Scientist: The target is TnpB, the IS66 family insertion sequence element accessory protein from Planctomycetaceae.
Target: MIGLSRAMRVFVCTVPTDMRRSFDGLFGMAEQLMKQDPLSGHLFVFRNRNRDRLKLMYWDKDGMAIWYKCRAKGGFQLTTDLHPSDEKQKSAEITIDELSLLLGGIDSLR
The starting binder is an antibody Fv, a VH paired with a VL, each numbered straight along its own chain.
Starting design: VH: EVQLQQSGAELVKPGASVKLSCTASGFDISKYYTHWVKQRPEQGLEWIGRIFLFVRYTKYDPKFQGKATITADTSSNAAYLQLSSLTSEDTAVYFCAREDKGPLYWGQGTLVTVSS VL: DIVLTQSPASLAVSLGQRATISCRASESVYLNGNNLLHWYQQKPGQPPKLLIYRASNLESGIPTRFSGSGSRTDFTLTINPVEADDVATYYCQQSLVYSTAFGGGTKLEIK
Everything said here about structure or binding is computed, from predicted complexes judged at their interface, and not measured. First, VH R50K with VL Y98W: would this variant bind the target weaker than the parent, or stronger?

Colleague: Stronger, most likely, so both substitutions are carried forward. In CDR-H2, R50 forms a salt bridge with the target's E31, and K50 keeps it. In CDR-L3, Y98 packs against Q32 and K35. W98 also reaches E31 and adds a hydrogen bond from its own backbone to Q32, while neighbouring V97 loses its packing on Q36. The larger aromatic surface of W98 may help, but the two changes aren't separated.

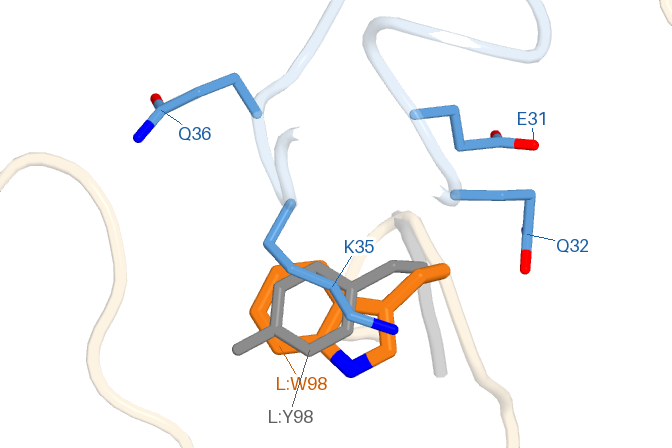
VL Y98W beside the target's E31, Q32, K35 and Q36, with the old side chain in gray, the new one in orange and the target's residues in blue. Only one of the repeated predictions is pictured each time, with dashes for its possible hydrogen bonds; the text goes by what most predictions agree on, which may be fewer bonds.

Scientist: The parent now has VH K50 and VL W98. Might the VH Y33V, VL W98F variant be expected to bind the target more poorly?

Colleague: Yes, much poorer binding is expected, and the parent stays. Y33, in CDR-H1, packs on the target's F27 and hydrogen-bonds to E31. W98 covers E31, Q32 and K35. The model gives no trustworthy placement for either replacement, so their new contacts can't be read. Valine has neither a ring nor a polar group to offer F27 and E31, which may be part of the loss. The share due to W98F is unknown.

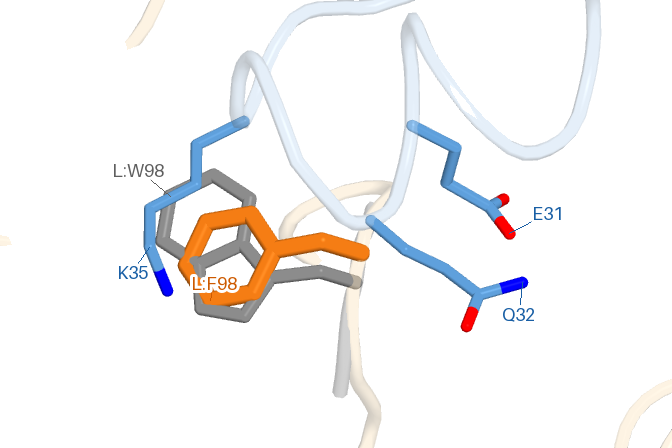
VL W98F beside the target's E31, Q32 and K35.

Scientist: Next, VL V97R with VL W98K. Would this variant bind the target less well than the parent?

Colleague: Yes, far less well by prediction, so neither is kept. In the parent, V97 packs on the target's E31 and D37, next to W98 on E31, Q32 and K35. The replacements have no reliable modelled position. Two positive charges could in principle suit E31 and D37, but K35 is positive too, and the broad tryptophan surface is gone. That is a plausible reason, not a demonstrated one.

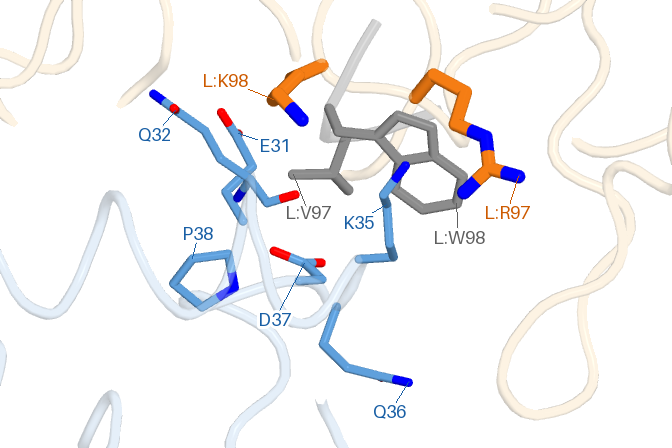
VL V97R and W98K beside the target's E31, Q32, K35, Q36, D37 and P38.

Scientist: Pick the right word for the predicted binding of the VH F52Y, K59S variant: stronger or weaker?

Colleague: Stronger, and both substitutions join the parent. These are CDR-H2 positions. F52 packs on the target's F27, L39 and W59; Y52 keeps F27 and L39 but gives up W59. K59 packs on Q32, whereas S59 hydrogen-bonds to it. Small, polar serine suits a polar glutamine, though the contacts alone don't show which change brings the gain.

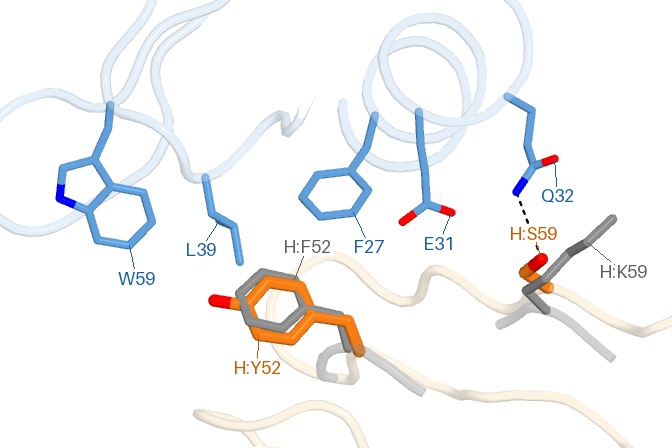
VH F52Y and K59S beside the target's F27, E31, Q32, L39 and W59.

Scientist: So Y52 and S59 are now in the parent's VH. I was wondering whether you might tell me if VH Y33F with VL V97I makes this a weaker binder of the target.

Colleague: Yes, a weaker binder by prediction, and the parent is unchanged. F33 still packs on the target's F27 but loses the hydrogen bond to E31, as expected for a side chain without a hydroxyl. I97 keeps V97's packing on E31 and D37. S59 also loses its hydrogen bond to Q32. The missing E31 bond is a likely contributor, but V97I can't be cleared.

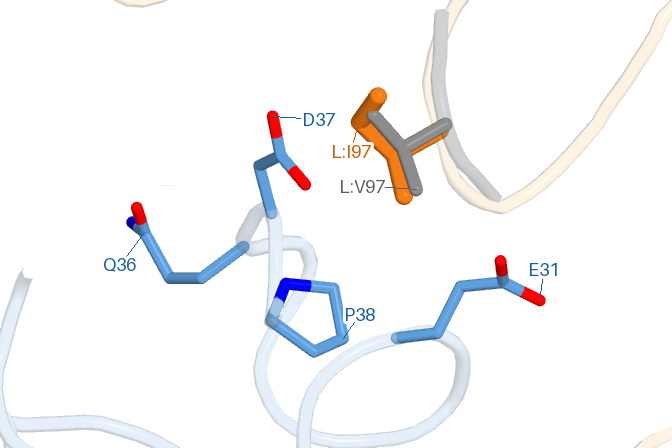
VL V97I beside the target's E31, Q36, D37 and P38.

Scientist: Is VL L31Y with VL L36Y expected to increase the affinity of the binder for the target?

Colleague: No; a large decrease is expected, and both leucines stay. Neither L31 nor L36, both in CDR-L1, has a lasting contact with the target in the parent. The tyrosines can't be placed with confidence, so the contacts don't explain the drop.

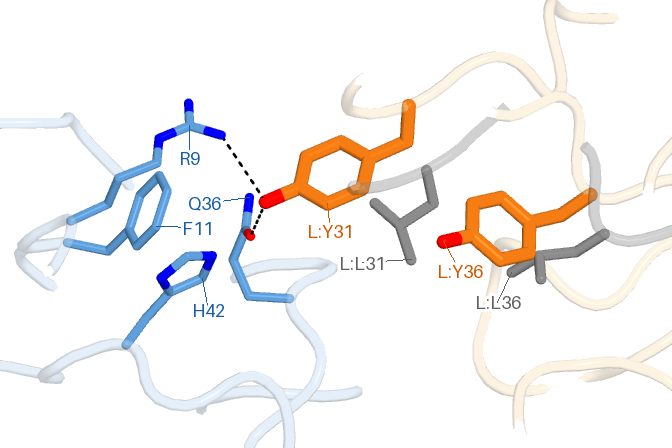
VL L31Y and L36Y beside the target's R9, F11, Q36 and H42.

Scientist: Now VH Y52L with VH Y57V. Would this variant bind the target weaker than the parent, or stronger?

Colleague: Weaker, most likely, and by a wide margin; the parent holds. Y52 packs on the target's F27 and L39. Y57, also in CDR-H2, packs on F27, G28 and E31 and hydrogen-bonds to E31. No dependable position emerges for L52 or V57. Both replacements are greasy but lack a ring and a hydroxyl, and at position 57 that would remove the means of bonding to E31.

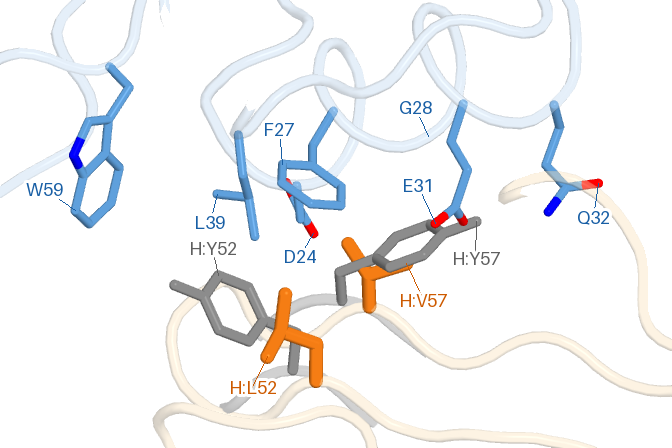
VH Y52L and Y57V beside the target's D24, F27, G28, E31, Q32, L39 and W59.

Scientist: Might the variant with VH Y33H, VH S59F and VL N32I be expected to bind the target more poorly?

Colleague: Yes, much poorer binding is expected, so none of the three is adopted. The parent's Y33 serves F27 and E31, and S59 hydrogen-bonds to Q32. N32, in CDR-L1, has only marginal contact with the target's R9, D37, S40 and H42. The replacements' contacts are unresolved. Isoleucine is a poor match for such polar and charged neighbours, but three changes at once leave the main cause open.

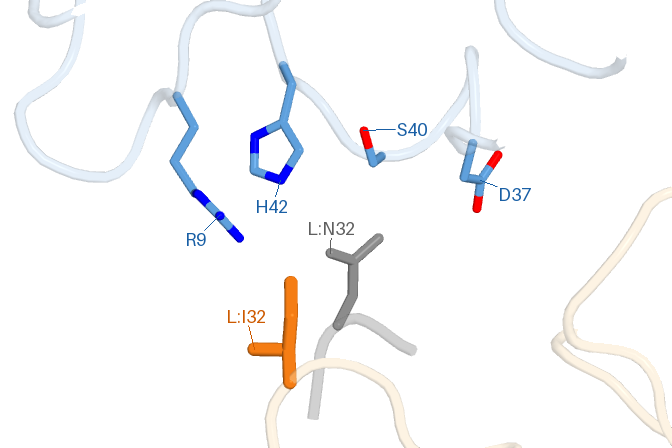
VL N32I beside the target's R9, D37, S40 and H42, with the variant laid onto the earlier design's pose.

Scientist: Would the VH Y57S, S59T variant bind the target less well than the parent?

Colleague: Yes, far less well by prediction, and the parent remains. S57 still packs on the target's F27 but loses G28 and both contacts with E31. T59 trades a hydrogen bond to Q32 for slight contact with E31 and Q32. Serine is probably too small to do tyrosine's work at position 57, though S59T may add to the damage.

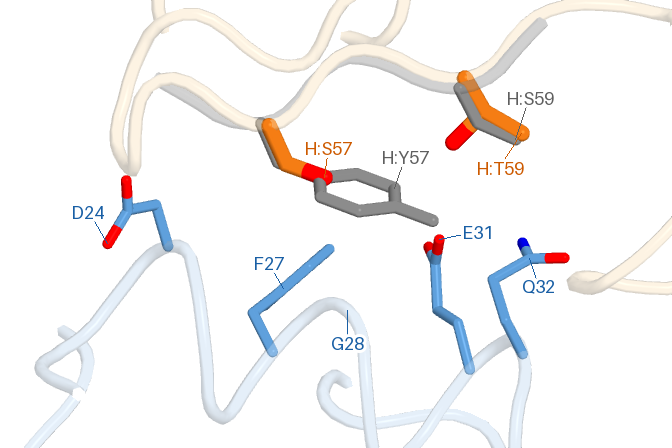
VH Y57S and S59T beside the target's D24, F27, G28, E31 and Q32.

Scientist: Pick the right word for the predicted binding of the VH Y52R, F54L variant: stronger or weaker?

Colleague: Weaker, by a large amount, so the parent is kept. R52 holds on to the target's L39 but loses F27. F54, another CDR-H2 residue, packs on W59 and G63, and L54 keeps only W59. The whole binder also shifts in the model. A charged arginine is a poor substitute for an aromatic ring against F27, which may be one reason.

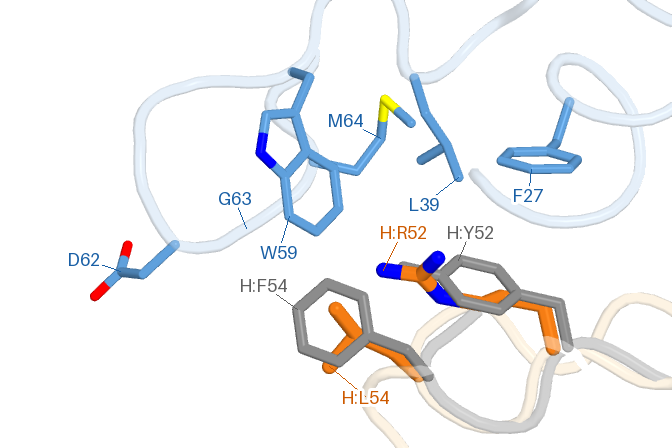
VH Y52R and F54L beside the target's F27, L39, W59, D62, G63 and M64.

Scientist: I was wondering whether you might tell me if VH Y57K with VL V97Y makes this a weaker binder of the target.

Colleague: Yes, a much weaker binder by prediction; Y57 and V97 stay. Y57 is the tyrosine on F27, G28 and E31, and V97 packs on E31 and D37. Neither new side chain is placed reliably. Lysine's charge could suit E31, but it has no ring to lay on F27, so charge alone may not replace tyrosine here. The effect of V97Y remains unseparated.

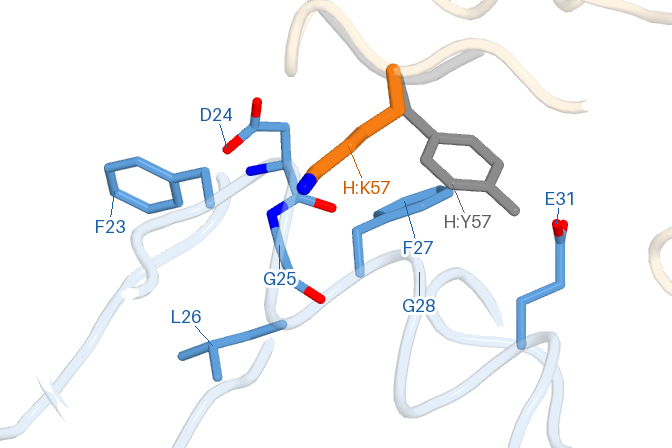
VH Y57K beside the target's F23, D24, G25, L26, F27, G28 and E31, with the variant laid onto the earlier design's pose.

Scientist: Is VH Y33N with VH S59N expected to increase the affinity of the binder for the target?

Colleague: No; a large decrease is expected, and the parent stands. Y33 packs on the target's F27 and bonds to E31, while S59 bonds to Q32. The asparagines have no confident placement. Asparagine is polar but small and ringless, so F27 probably loses its aromatic partner at position 33.

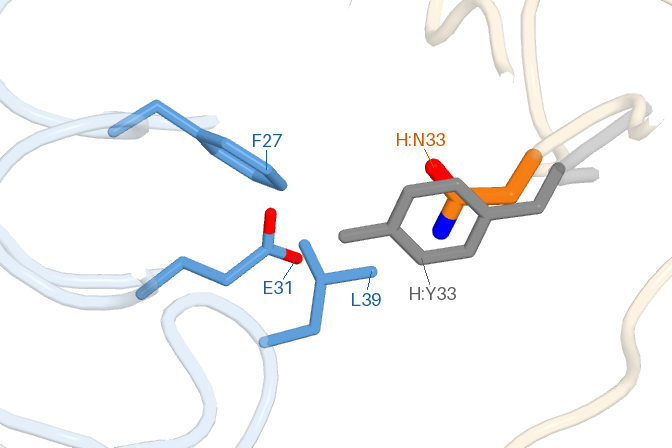
VH Y33N beside the target's F27, E31 and L39.

Scientist: Take VH K50R, VH Y52F and VL W98T together. Would this variant bind the target weaker than the parent, or stronger?

Colleague: Weaker, most likely, and markedly so; nothing is carried forward. R50 keeps the salt bridge with the target's E31, and F52 regains W59 beside F27 and L39. T98 still packs on E31 and Q32 but loses K35 and the backbone hydrogen bond to Q32. S59's bond to Q32 goes as well. Threonine's small surface is a reasonable suspect, since the VH contacts at 50 and 52 look intact.

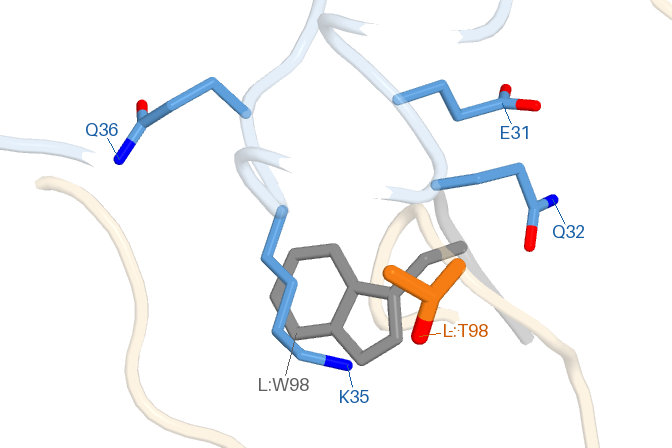
VL W98T beside the target's E31, Q32, K35 and Q36.

Scientist: Might the VH V55S, S59N variant be expected to bind the target more poorly?

Colleague: Yes, much poorer binding is expected, so V55 and S59 stay. V55, in CDR-H2, packs on the target's F23 and F27, and S59 bonds to Q32. The new contacts can't be read. Polar serine is a weak match for two phenylalanines, which may account for some of the loss.

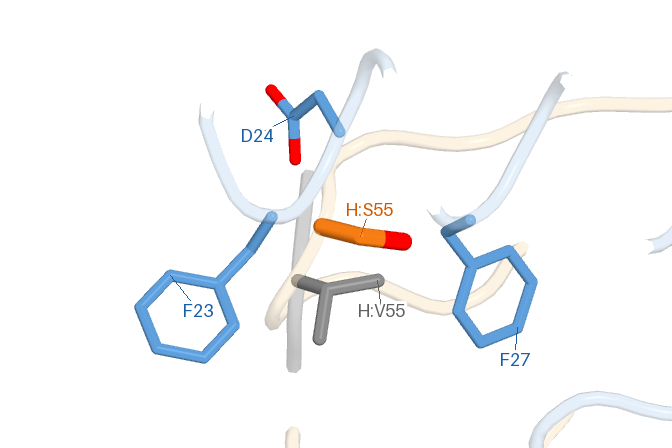
VH V55S beside the target's F23, D24 and F27.

Scientist: Would the VH Y52F, VL W98T variant, with K50 left alone, bind the target less well than the parent?

Colleague: Yes, far less well by prediction, and the parent is unchanged. F52 again adds W59 to F27 and L39. T98 packs on Q32 and K35 but loses E31 and the backbone bond to Q32, while V97 gains packing on K35 and Q36. So K50R isn't needed for the large loss. Trading tryptophan for small threonine again looks costly, though Y52F is present both times.

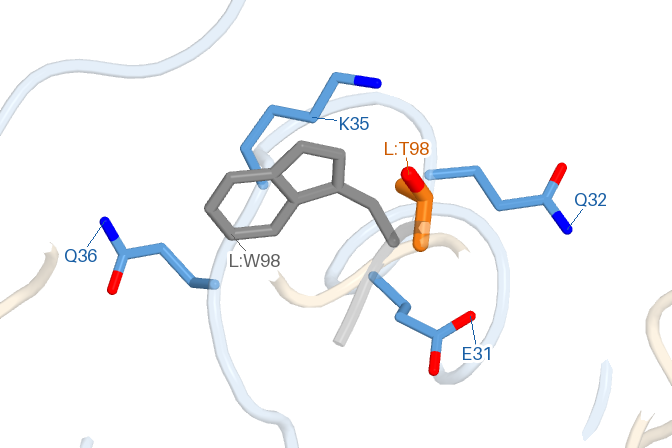
VL W98T, here without VH K50R, beside the target's E31, Q32, K35 and Q36.

Scientist: Pick the right word for the predicted binding of the variant with VH Y33F, Y52P and F54Q: stronger or weaker?

Colleague: Weaker, by a wide margin, so all three parent residues remain. Together they cover the target's F27, L39, W59 and G63, with Y33 also bonding to E31. None of the replacements is placed dependably. Proline and glutamine both remove aromatic rings from a greasy patch, a likely but unseparated cause.

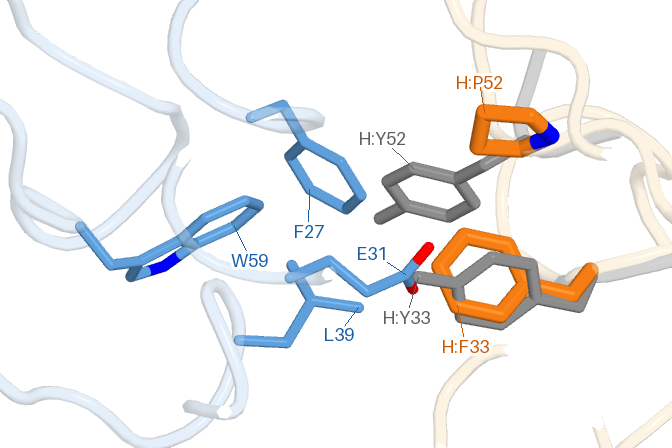
VH Y33F and Y52P beside the target's F27, E31, L39 and W59, with the variant laid onto the earlier design's pose.

Scientist: Is the set VL L31Y, L36Y and S95G expected to increase the affinity of the binder for the target?

Colleague: Yes, an increase is expected, and all three enter the parent. Y31 now packs on the target's Q36 and D37, hydrogen-bonds to Q36, and bonds to the backbone of D37. Y36 and G95, the latter in CDR-L3, have no steady target contact. W98 gains Q36, while S59 loses its bond to Q32. The same two tyrosines without S95G were predicted far worse, so glycine matters in this setting, but the contacts don't say how.

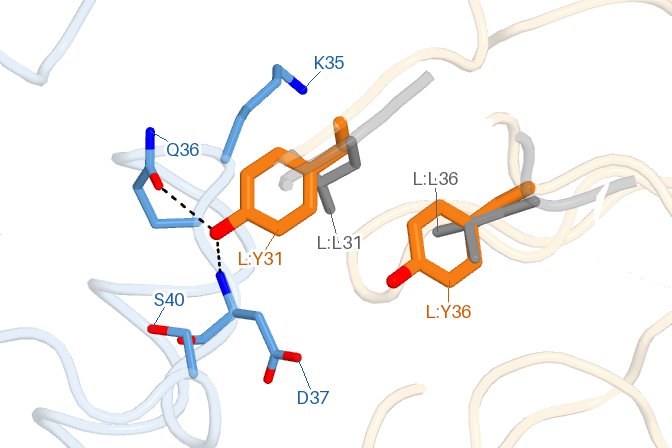
VL L31Y and L36Y beside the target's K35, Q36, D37 and S40.

Scientist: Which design is the best overall?

Colleague: This last one, predicted to bind far more strongly than the start, with moderate confidence in its interface. It carries VH K50, Y52 and S59, and VL Y31, Y36, G95 and W98.
Final design: VH: EVQLQQSGAELVKPGASVKLSCTASGFDISKYYTHWVKQRPEQGLEWIGKIYLFVRYTSYDPKFQGKATITADTSSNAAYLQLSSLTSEDTAVYFCAREDKGPLYWGQGTLVTVSS VL: DIVLTQSPASLAVSLGQRATISCRASESVYYNGNNYLHWYQQKPGQPPKLLIYRASNLESGIPTRFSGSGSRTDFTLTINPVEADDVATYYCQQGLVWSTAFGGGTKLEIK

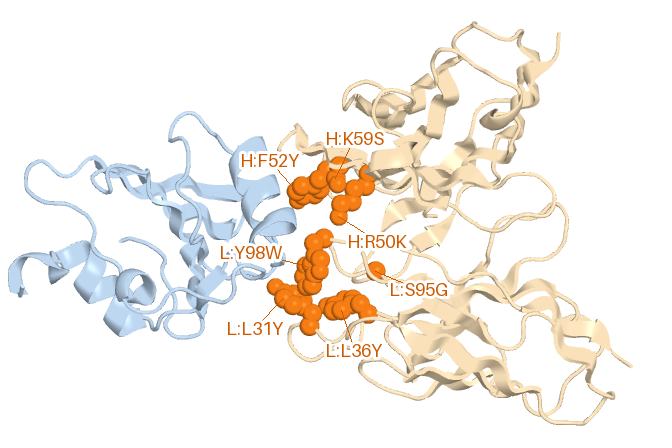
The whole final complex, with the target in pale blue, the binder in pale orange and the side chains that differ from the start as orange spheres.

Scientist: What does this target want from a binder?

Colleague: The predictions favor aromatic and greasy VH side chains over the target's F23, F27, L39, W59 and G63, combined with polar or positive groups for E31. Tyrosine at VH 33 and 57 does both jobs, and every replacement tried there came in a weaker variant. At VH 50, lysine or arginine can hold E31; which is better is unsettled. Keep V55 and F54 greasy. Tyrosine at VH 52 is in the best design, but phenylalanine makes similar contacts and its own effect was never isolated. S59 looks less critical for contact, as the best design lacks its bond to Q32, yet every change from it came in a losing set.

On the VL side, a broad tryptophan at 98 suits E31, K35 and Q36, with its backbone bonding to Q32. Small, greasy V97 fits beside E31 and D37, and Y31 can bond to Q36 and D37, but here it should come with G95.

What to avoid is small or ringless residues at VH 33 and 57, polar ones at VH 55, and lysine or threonine at VL 98. Most of these were tested in combination, so they are leanings, not rules.